# Variants of an antibody Fv against a Coprococcus DUF551 protein

The target was a DUF551 domain-containing protein from Coprococcus: MSNGWIPTTERLPDQREFIESYVQSAYAAEFLVTIEGADKATTLYYSQTGVWFDEQREPYKVVAWMPLPERYKG

The starting Fv, with heavy (H:) and light (L:) chains each numbered sequentially, was: VH: EVQLVESGAEVKKPGSSVKVSCKASGYDFISDIMHWVRQAPGQGLEWMGGIVPLLGAAYYAQKFQGRVTITADESTSTAYMELSSLRSEDTAVYYCARMEYNTPSHLSVWGQGTTVTVSS VL: QSALTQPASVSGSLGQSVTISCTGTSSDIRYMERVSWYQQHPGKAPNLMIYEDKRPSGVSNRFSGSKSGNTASLTISGLQAEDEADYYCSSSDVDSGLVFGGGTKLTVL

A model of the two together, with the target as the first chain:
């Protein structure tokens, strides 16, 4: 909440969030995530059926997520 | 009350097409994913594909790619599944099923099923 | 061929407990994070019984789900005649699809 992270145990992306983060070439949404046991945040794809995966199509266990920020406009 | 009501039974000849409808009520149709699952006589459940109505994007099981078309009409809250080039092995009960947006991977409500019989 | 493997049949006596297993056999579904279970009586549509470890409203607390590693389990306690049905597990794959197990016929003796 205060830092924008949403635990997956609290809720997963809804349809509006999915659509707003949709990446056409991946046929999936893209979010910032914290992978279970990882030291650093990263990005992953999120499928329409709720699977978190990378560009090599490997699935991961995600403990928290948030929308990507808007690109830098400076 | 959430309900999915499918169109009536169909008897089709080989080589023809069938289009099954699924009218949704009791929830915001565009908010959830609609899936299609079939079951041949005496067999298990087989996923065919699904659609995200708001995107208008459909996804298909590889087995059915090129023969199945899944669409949605937001104005009538109705999803459609059309299967072409029918063969006898397409004889099955065809179900629509709702997947809730906050709890993916589970089909919370199912239609009553549409029996499609393909015979000459 | 299904990527989720279930026994073809299981049986149990009235009042006893049975467990139906569902094991992932493909790398595409190996994590099995969100397994659901469906009950189907002859001539009827499937009915959602368990999603993950939760029960939908109206489902008896005799039904429970669990997971250990790459195997999910549905446990039915206090078996009743009405529990005799086919049971299917399901999960998602990375290609935005759903996968069903082959189904398990439960016979109540």
């Amino acid at each position: 909440m205060s830092n924008g992270w949403i635990p997956t145990t609290e809720r997963l992306p809804d349809q509006r969030e999915f659509i707003e983060s949709y990446v056409q070439s991946a046929y999936a949404a893209e979010f910032l995530v914290t992978i279970e046991g990882a030291d650093k945040a990263t990005t992953l794809y999120y499928s329409q059926t709720g699977v978190w995966f990378d560009e090599q199509r490997e699935p991961y266990k995600v403990v928290a997520w948030m929308p990507l920020p808007e690109r830098y406009k400076g | 009350e959430v309900q999915l009501v499918e169109s009536g039974a169909e008897v089709k000849k080989p080589g023809s097409s069938v289009k099954v409808s699924c009218k949704a009520s009791g929830y915001d149709f565009i908010s959830d994913i609609m899936h299609w699952v079939r079951q041949a006589p005496g067999q298990g459940l087989e996923w065919m594909g699904g659609i995200v109505p708001l995107l208008g994007a459909a996804y298909y099981a590889q087995k059915f790619q090129g023969r199945v078309t899944i669409t949605a009409d937001e104005s009538t809250s109705t999803a459609y599944m059309e299967l072409s080039s029918l063969r006898s092995e397409d004889t099955a009960v065809y179900y629509c099923a709702r997947m809730e947006y906050n709890t993916p991977s589970h089909l919370s409500v199912w239609g009553q099923g549409t029996t499609v019989t393909v015979s000459s | 061929q299904s990527a989720l493997t279930q026994p073809a049949s299981v049986s149990g006596s009235l009042g006893q407990s049975v467990t139906i297993s569902c094991t992932g056999t493909s790398s595409d579904i190996r994590y099995m994070e969100r397994v659901s279970w469906y009950q189907q009586h002859p001539g009827k549509a499937p009915n959602l019984m368990i999603y993950e470890d939760k029960r939908p409203s109206g489902v008896s607390n005799r039904f429970s789900g669990s997971k250990s590693g790459n195997t999910a389990s549905l446990t039915i306690s206090g078996l009743q005649a009405e529990d005799e049905a086919d049971y299917y597990c399901s999960s998602s794959d990375v290609d935005s699809g759903l996968v069903f197990g082959g189904g398990t016929k439960l016979t109540v003796l």

Every structure and every effect on binding described here came from computation, not from experiment.

## Step 1: L:R34P

L:R34, in CDR-L1, hydrogen-bonded to the backbone of target G50 and was replaced by proline. The variant ranked lower than the starting design, which remained the incumbent. The complex could not be modelled with confidence, so the new contacts were unknown. Proline cannot donate a hydrogen bond, making loss of the link to G50 a plausible cause.

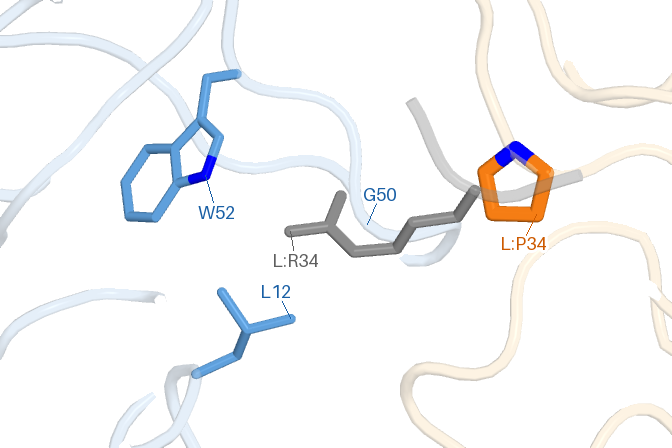
L:R34P near target L12, G50 and W52, with the old side chain in gray, the new one in orange and target residues in blue. Here and below, any dashes link polar atoms that lie close in one sampled model; the description keeps to bonds found in a majority of the models.

## Step 2: L:R34V

The same arginine, with its bond to the target G50 backbone, was changed to valine. Predicted binding was weaker, and the arginine stayed. Again no reliable binding geometry emerged. Valine lacks proline's backbone restrictions, so the shared problem was probably removal of a long hydrogen-bond donor.

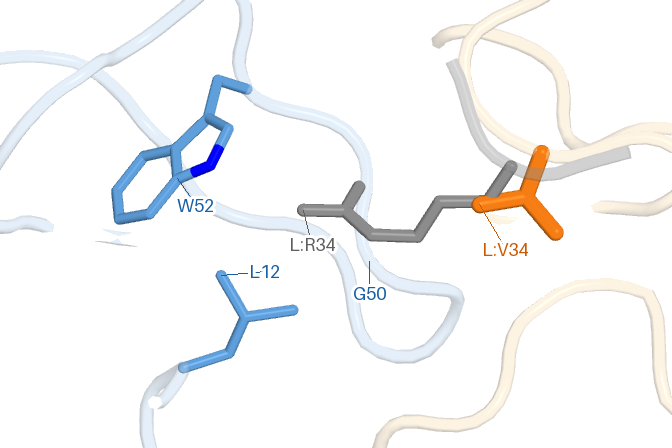
L:R34V with target L12, G50 and W52.

## Step 3: H:Y101F

H:Y101, in CDR-H3, lay against target D14 and Q15, and mutation to phenylalanine removed only its hydroxyl. The change was predicted to be advantageous, and the variant became the incumbent. The ring kept both contacts and added target F18. A less polar ring may have settled more readily beside that aromatic side chain.

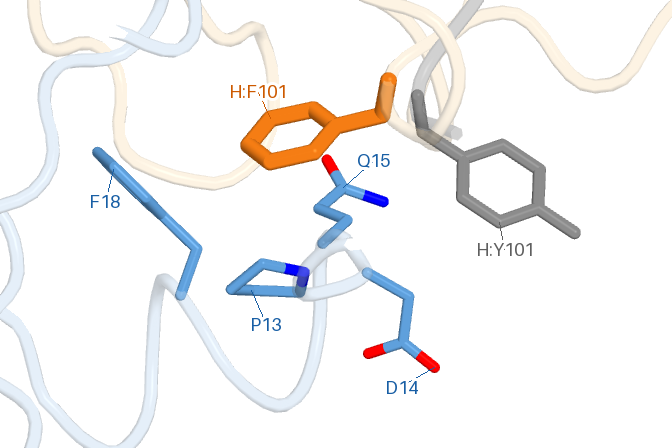
H:Y101F beside target P13, D14, Q15 and F18.

## Step 4: H:F101K

The new H:F101, touching target D14, Q15 and F18, was exchanged for lysine. This variant scored below the incumbent and was dropped. Lysine still met D14 and Q15, but lost F18 and formed no salt bridge with D14.

Elsewhere, H:S105 gained a hydrogen bond to the target T49 backbone, H:P104 lost contact with T49, and L:E33 lost its salt bridge to target K61. Of the three residues compared at H:101, only the top-ranked phenylalanine engaged F18, suggesting that this contact mattered.

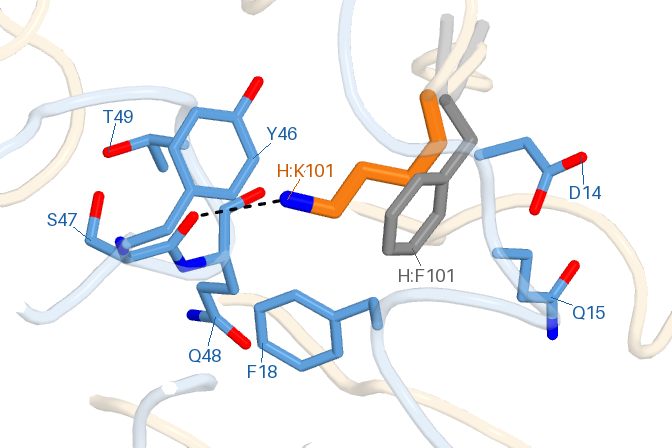
H:F101K among target residues including D14, Q15, F18 and T49.

## Step 5: H:I30N

H:I30, in CDR-H1, hydrogen-bonded to target Q15 through its own backbone. Replacing it with asparagine left the ranking about the same, and isoleucine was retained. The bond persisted, as might be expected when the main chain supplies the interacting atoms.

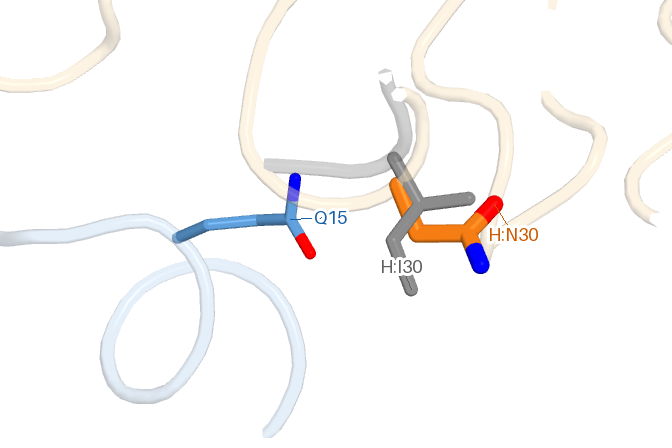
H:I30N next to target Q15.

## Step 6: H:I33D

Aspartate replaced H:I33, a CDR-H1 residue resting against target Q48. The mutation was predicted to be tolerated, without displacing the incumbent. Aspartate traded the Q48 contact for a hydrogen bond to target Q15. L:E33 and L:R34 picked up packing against target K61 and L12, respectively, while H:M99 lost target T49. These gains and losses may have cancelled.

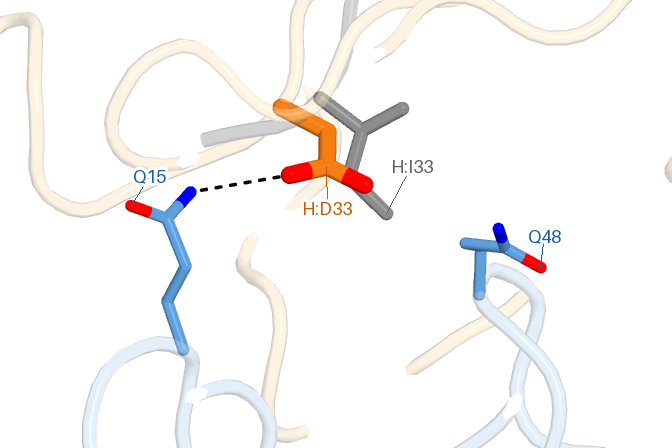
H:I33D with target Q15 and Q48.

## Step 7: L:S92A

L:S92, in CDR-L3, touched target T49 and hydrogen-bonded to its backbone. With alanine there, predicted binding was essentially unchanged, and serine was kept. Alanine preserved the packing but lost the bond. That bond perhaps offered little net benefit, since polar groups must give up water to pair with each other.

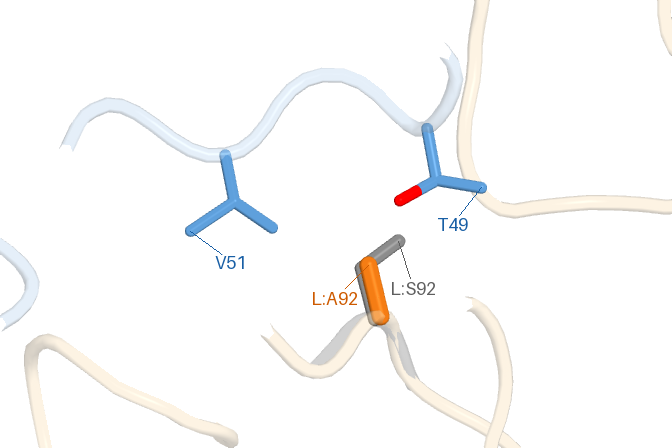
L:S92A near target T49 and V51.

## Step 8: H:L54T

H:L54, in CDR-H2, contacted target Q15 and I19 and was shortened to threonine. The variant scored about level with the incumbent and was not adopted. Threonine held on to I19 but not Q15, and L:V94 gained contact with target P59. The full bulk of leucine appeared unnecessary.

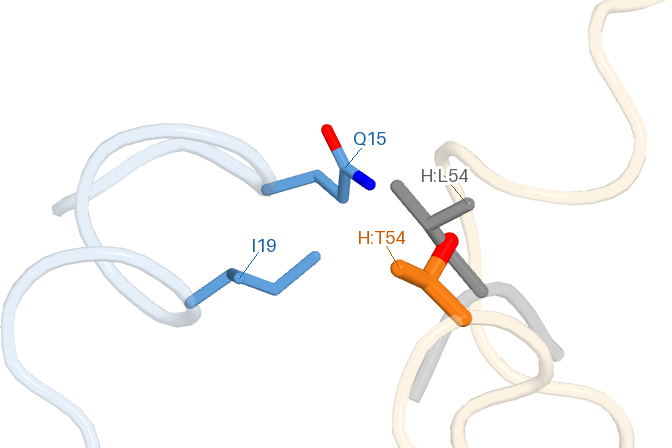
H:L54T beside target Q15 and I19.

## Step 9: H:P104H

Histidine was substituted for H:P104, which sat in CDR-H3 against target L12, T49 and G50. The variant ranked far lower, so proline stayed. No trustworthy model of the complex was obtained. One inference is that the compact proline ring fitted a surface poorly suited to a larger, polar side chain.

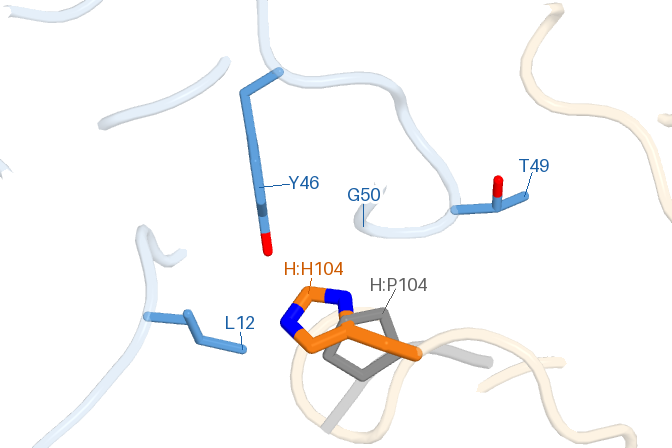
H:P104H with target L12, Y46, T49 and G50.

## Step 10: H:N102D

H:N102, in CDR-H3, only grazed target L12 and P13. Its mutation to aspartate was expected to leave affinity about the same, and the incumbent stood. Aspartate made equally faint contact, while L:V94 gained packing against target P59. The added charge was probably too loosely engaged to matter.

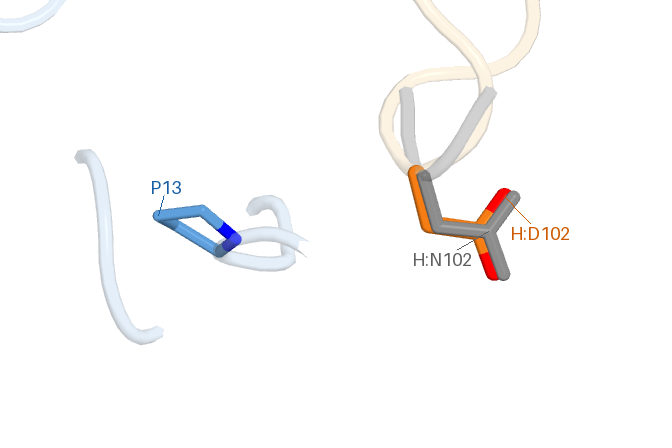
H:N102D near target P13.

## Step 11: H:V52F

H:V52, in CDR-H2, leaned on target Q48 and was enlarged to phenylalanine. Predicted binding was far stronger, making H:V52F + H:Y101F the incumbent. The ring retained Q48 and reached target Q15 and F18, probably filling space that valine had left empty.

Other contacts shifted too. L:E33 gained packing against target K61, and L:V94 exchanged packing against target R57 for P59. H:I30 lost its backbone bond to target Q15, and L:L98 lost contact with target T49. The added aromatic packing seemingly outweighed those losses.

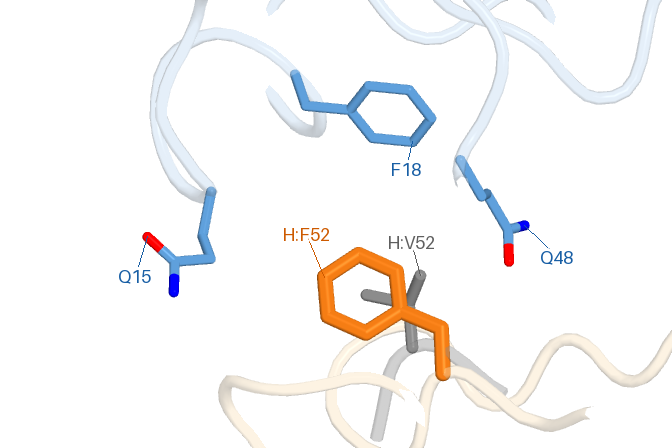
H:V52F with target Q15, F18 and Q48.

## Step 12: H:S105G

H:S105, in CDR-H3, by now made only glancing contact with target T49 and was changed to glycine. The mutation was expected to enhance affinity and was carried forward into the incumbent.

Glycine also merely brushed T49, so local contacts did not explain the gain. Farther away, H:F52 reached target I19, and H:Y59 hydrogen-bonded to target Y22 and packed against Y27, while L:E33 lost target K61. Glycine's small size or backbone freedom may have let the Fv seat itself better.

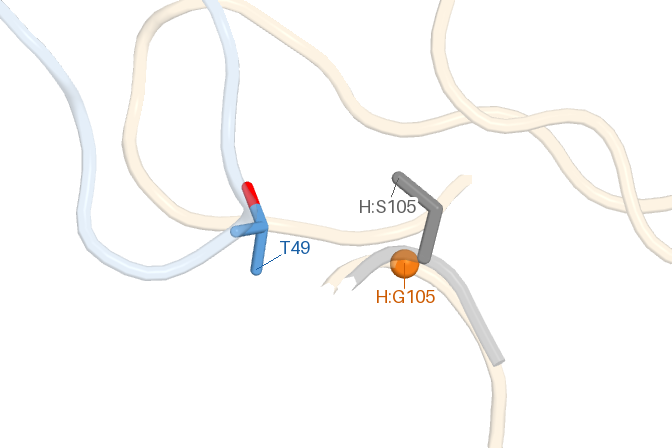
H:S105G next to target T49.

## Step 13: L:R34S

In this incumbent, L:R34 lay against target L12 as well as bonding to the G50 backbone. Replacing it with serine was predicted to be damaging, and arginine was retained. Serine made no consistent contact with the target, and L:E33 lost its packing against target V51. Although serine can donate a hydrogen bond, it probably lacked the necessary reach, as did proline and valine.

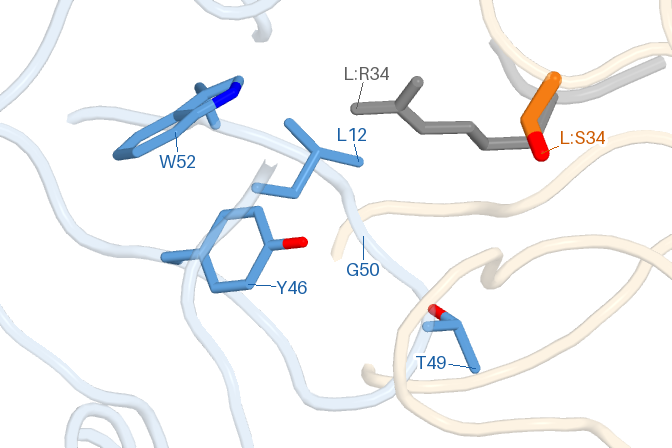
L:R34S among target L12, Y46, T49, G50 and W52.

## Step 14: H:P104H

H:P104 still rested on target L12, T49 and G50 when histidine was introduced, this time alongside H:F52 and H:G105. The variant scored far below the incumbent and was set aside.

The proline's packing gave way to a main-chain hydrogen bond between H:H104 and target T49. H:N102 gained bonds to the target P13 backbone and to Y46, which it also packed against. However, H:F52 lost target I19, H:Y59 lost its bond to target Y22, and L:E33 lost target V51. New hydrogen bonds apparently could not make up for a poorer fit.

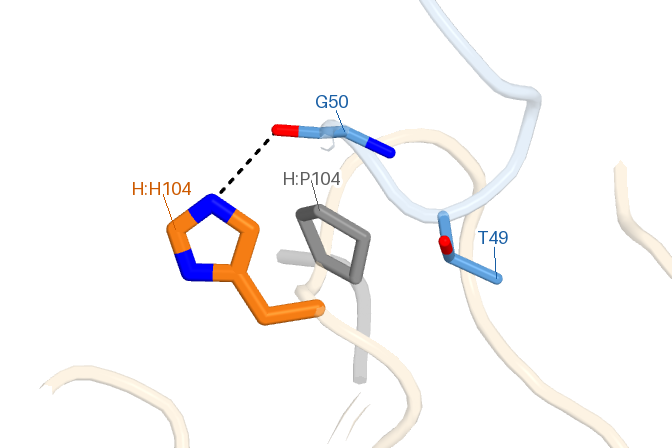
H:P104H near target T49 and G50, with the old binder superimposed on the new pose.

## Step 15: H:P104E

Glutamate next took the place of H:P104, the proline contacting target L12, T49 and G50. This was expected to reduce affinity greatly, and the incumbent was unchanged. Glutamate scarcely met L12 and T49. Although H:N102 gained a bond to the target P13 backbone, L:R34 lost its bond to G50, and H:F52 and L:E33 lost target I19 and V51, respectively. As with histidine, losing proline's close fit, and perhaps its rigidity, seemed to disturb the wider interface.

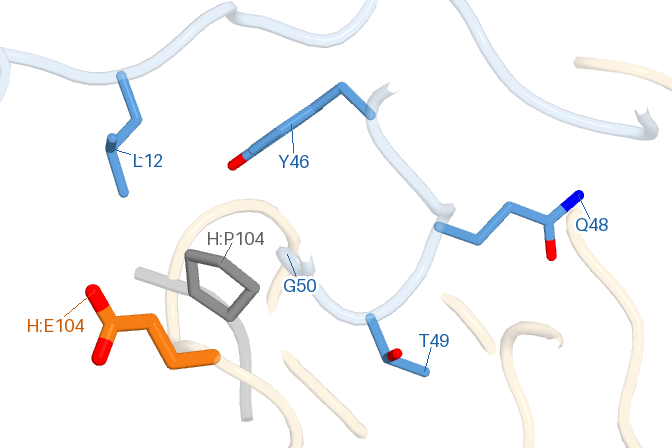
H:P104E among target L12, Y46, Q48, T49 and G50.

## Step 16: L:Y31N

L:Y31, in CDR-L1, lightly brushed target P59 and was replaced by asparagine. The two designs ranked about equally, and tyrosine stayed. Asparagine's contact with P59 was just as marginal, suggesting that the ring had contributed little.

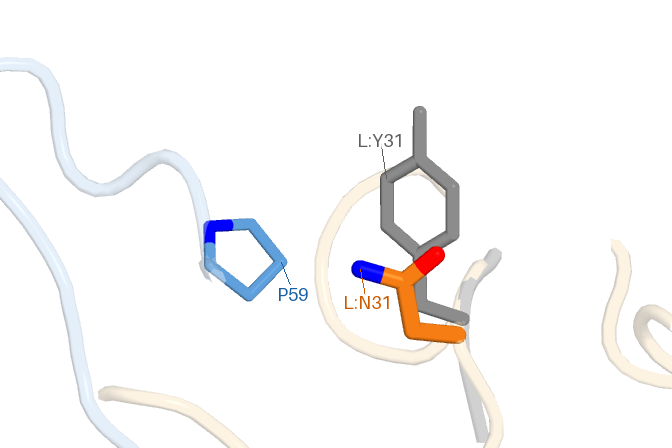
L:Y31N beside target P59.

## What this target wants from a binder

The best design overall, H:V52F + H:Y101F + H:S105G, ranked far higher than the start and had a confidently predicted interface: VH: EVQLVESGAEVKKPGSSVKVSCKASGYDFISDIMHWVRQAPGQGLEWMGGIFPLLGAAYYAQKFQGRVTITADESTSTAYMELSSLRSEDTAVYYCARMEFNTPGHLSVWGQGTTVTVSS VL: QSALTQPASVSGSLGQSVTISCTGTSSDIRYMERVSWYQQHPGKAPNLMIYEDKRPSGVSNRFSGSKSGNTASLTISGLQAEDEADYYCSSSDVDSGLVFGGGTKLTVL

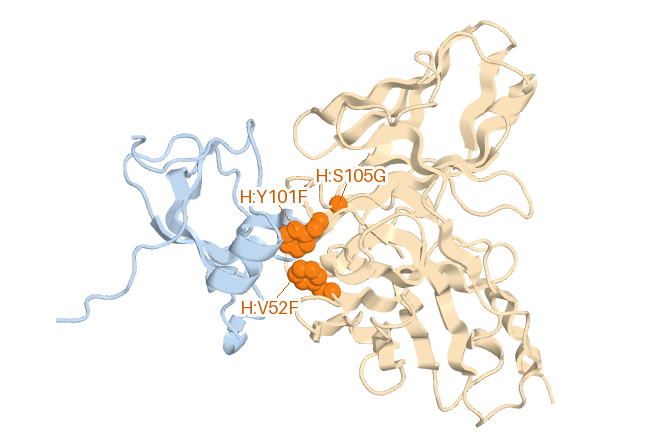
The final complex, with the target in pale blue, the binder in pale orange and side chains that differ from the start as orange spheres.

The predictions favored nonpolar aromatic rings against the target's helical residues Q15, F18 and I19. Phenylalanine at H:52 covered all three in the final model and gave the largest improvement, while phenylalanine at H:101 met target D14, Q15 and F18 and outranked tyrosine and lysine.

Around target L12, T49 and G50, they favored compact proline at H:104, glycine at H:105, and arginine at L:34, long enough to bond to the G50 backbone. The final model also contained salt bridges from L:R30 to target E58 and from L:D95 to target R57, plus H:Y59 contacts with target Y22 and Y27, although none of these binder residues was mutated.

H:30, H:33, H:54, H:102, L:31 and L:92 each tolerated the one substitution tried. The predictions argued against shortening L:R34, placing lysine at H:101 and, above all, replacing H:P104 with a larger polar or charged residue, even when new hydrogen bonds formed in return.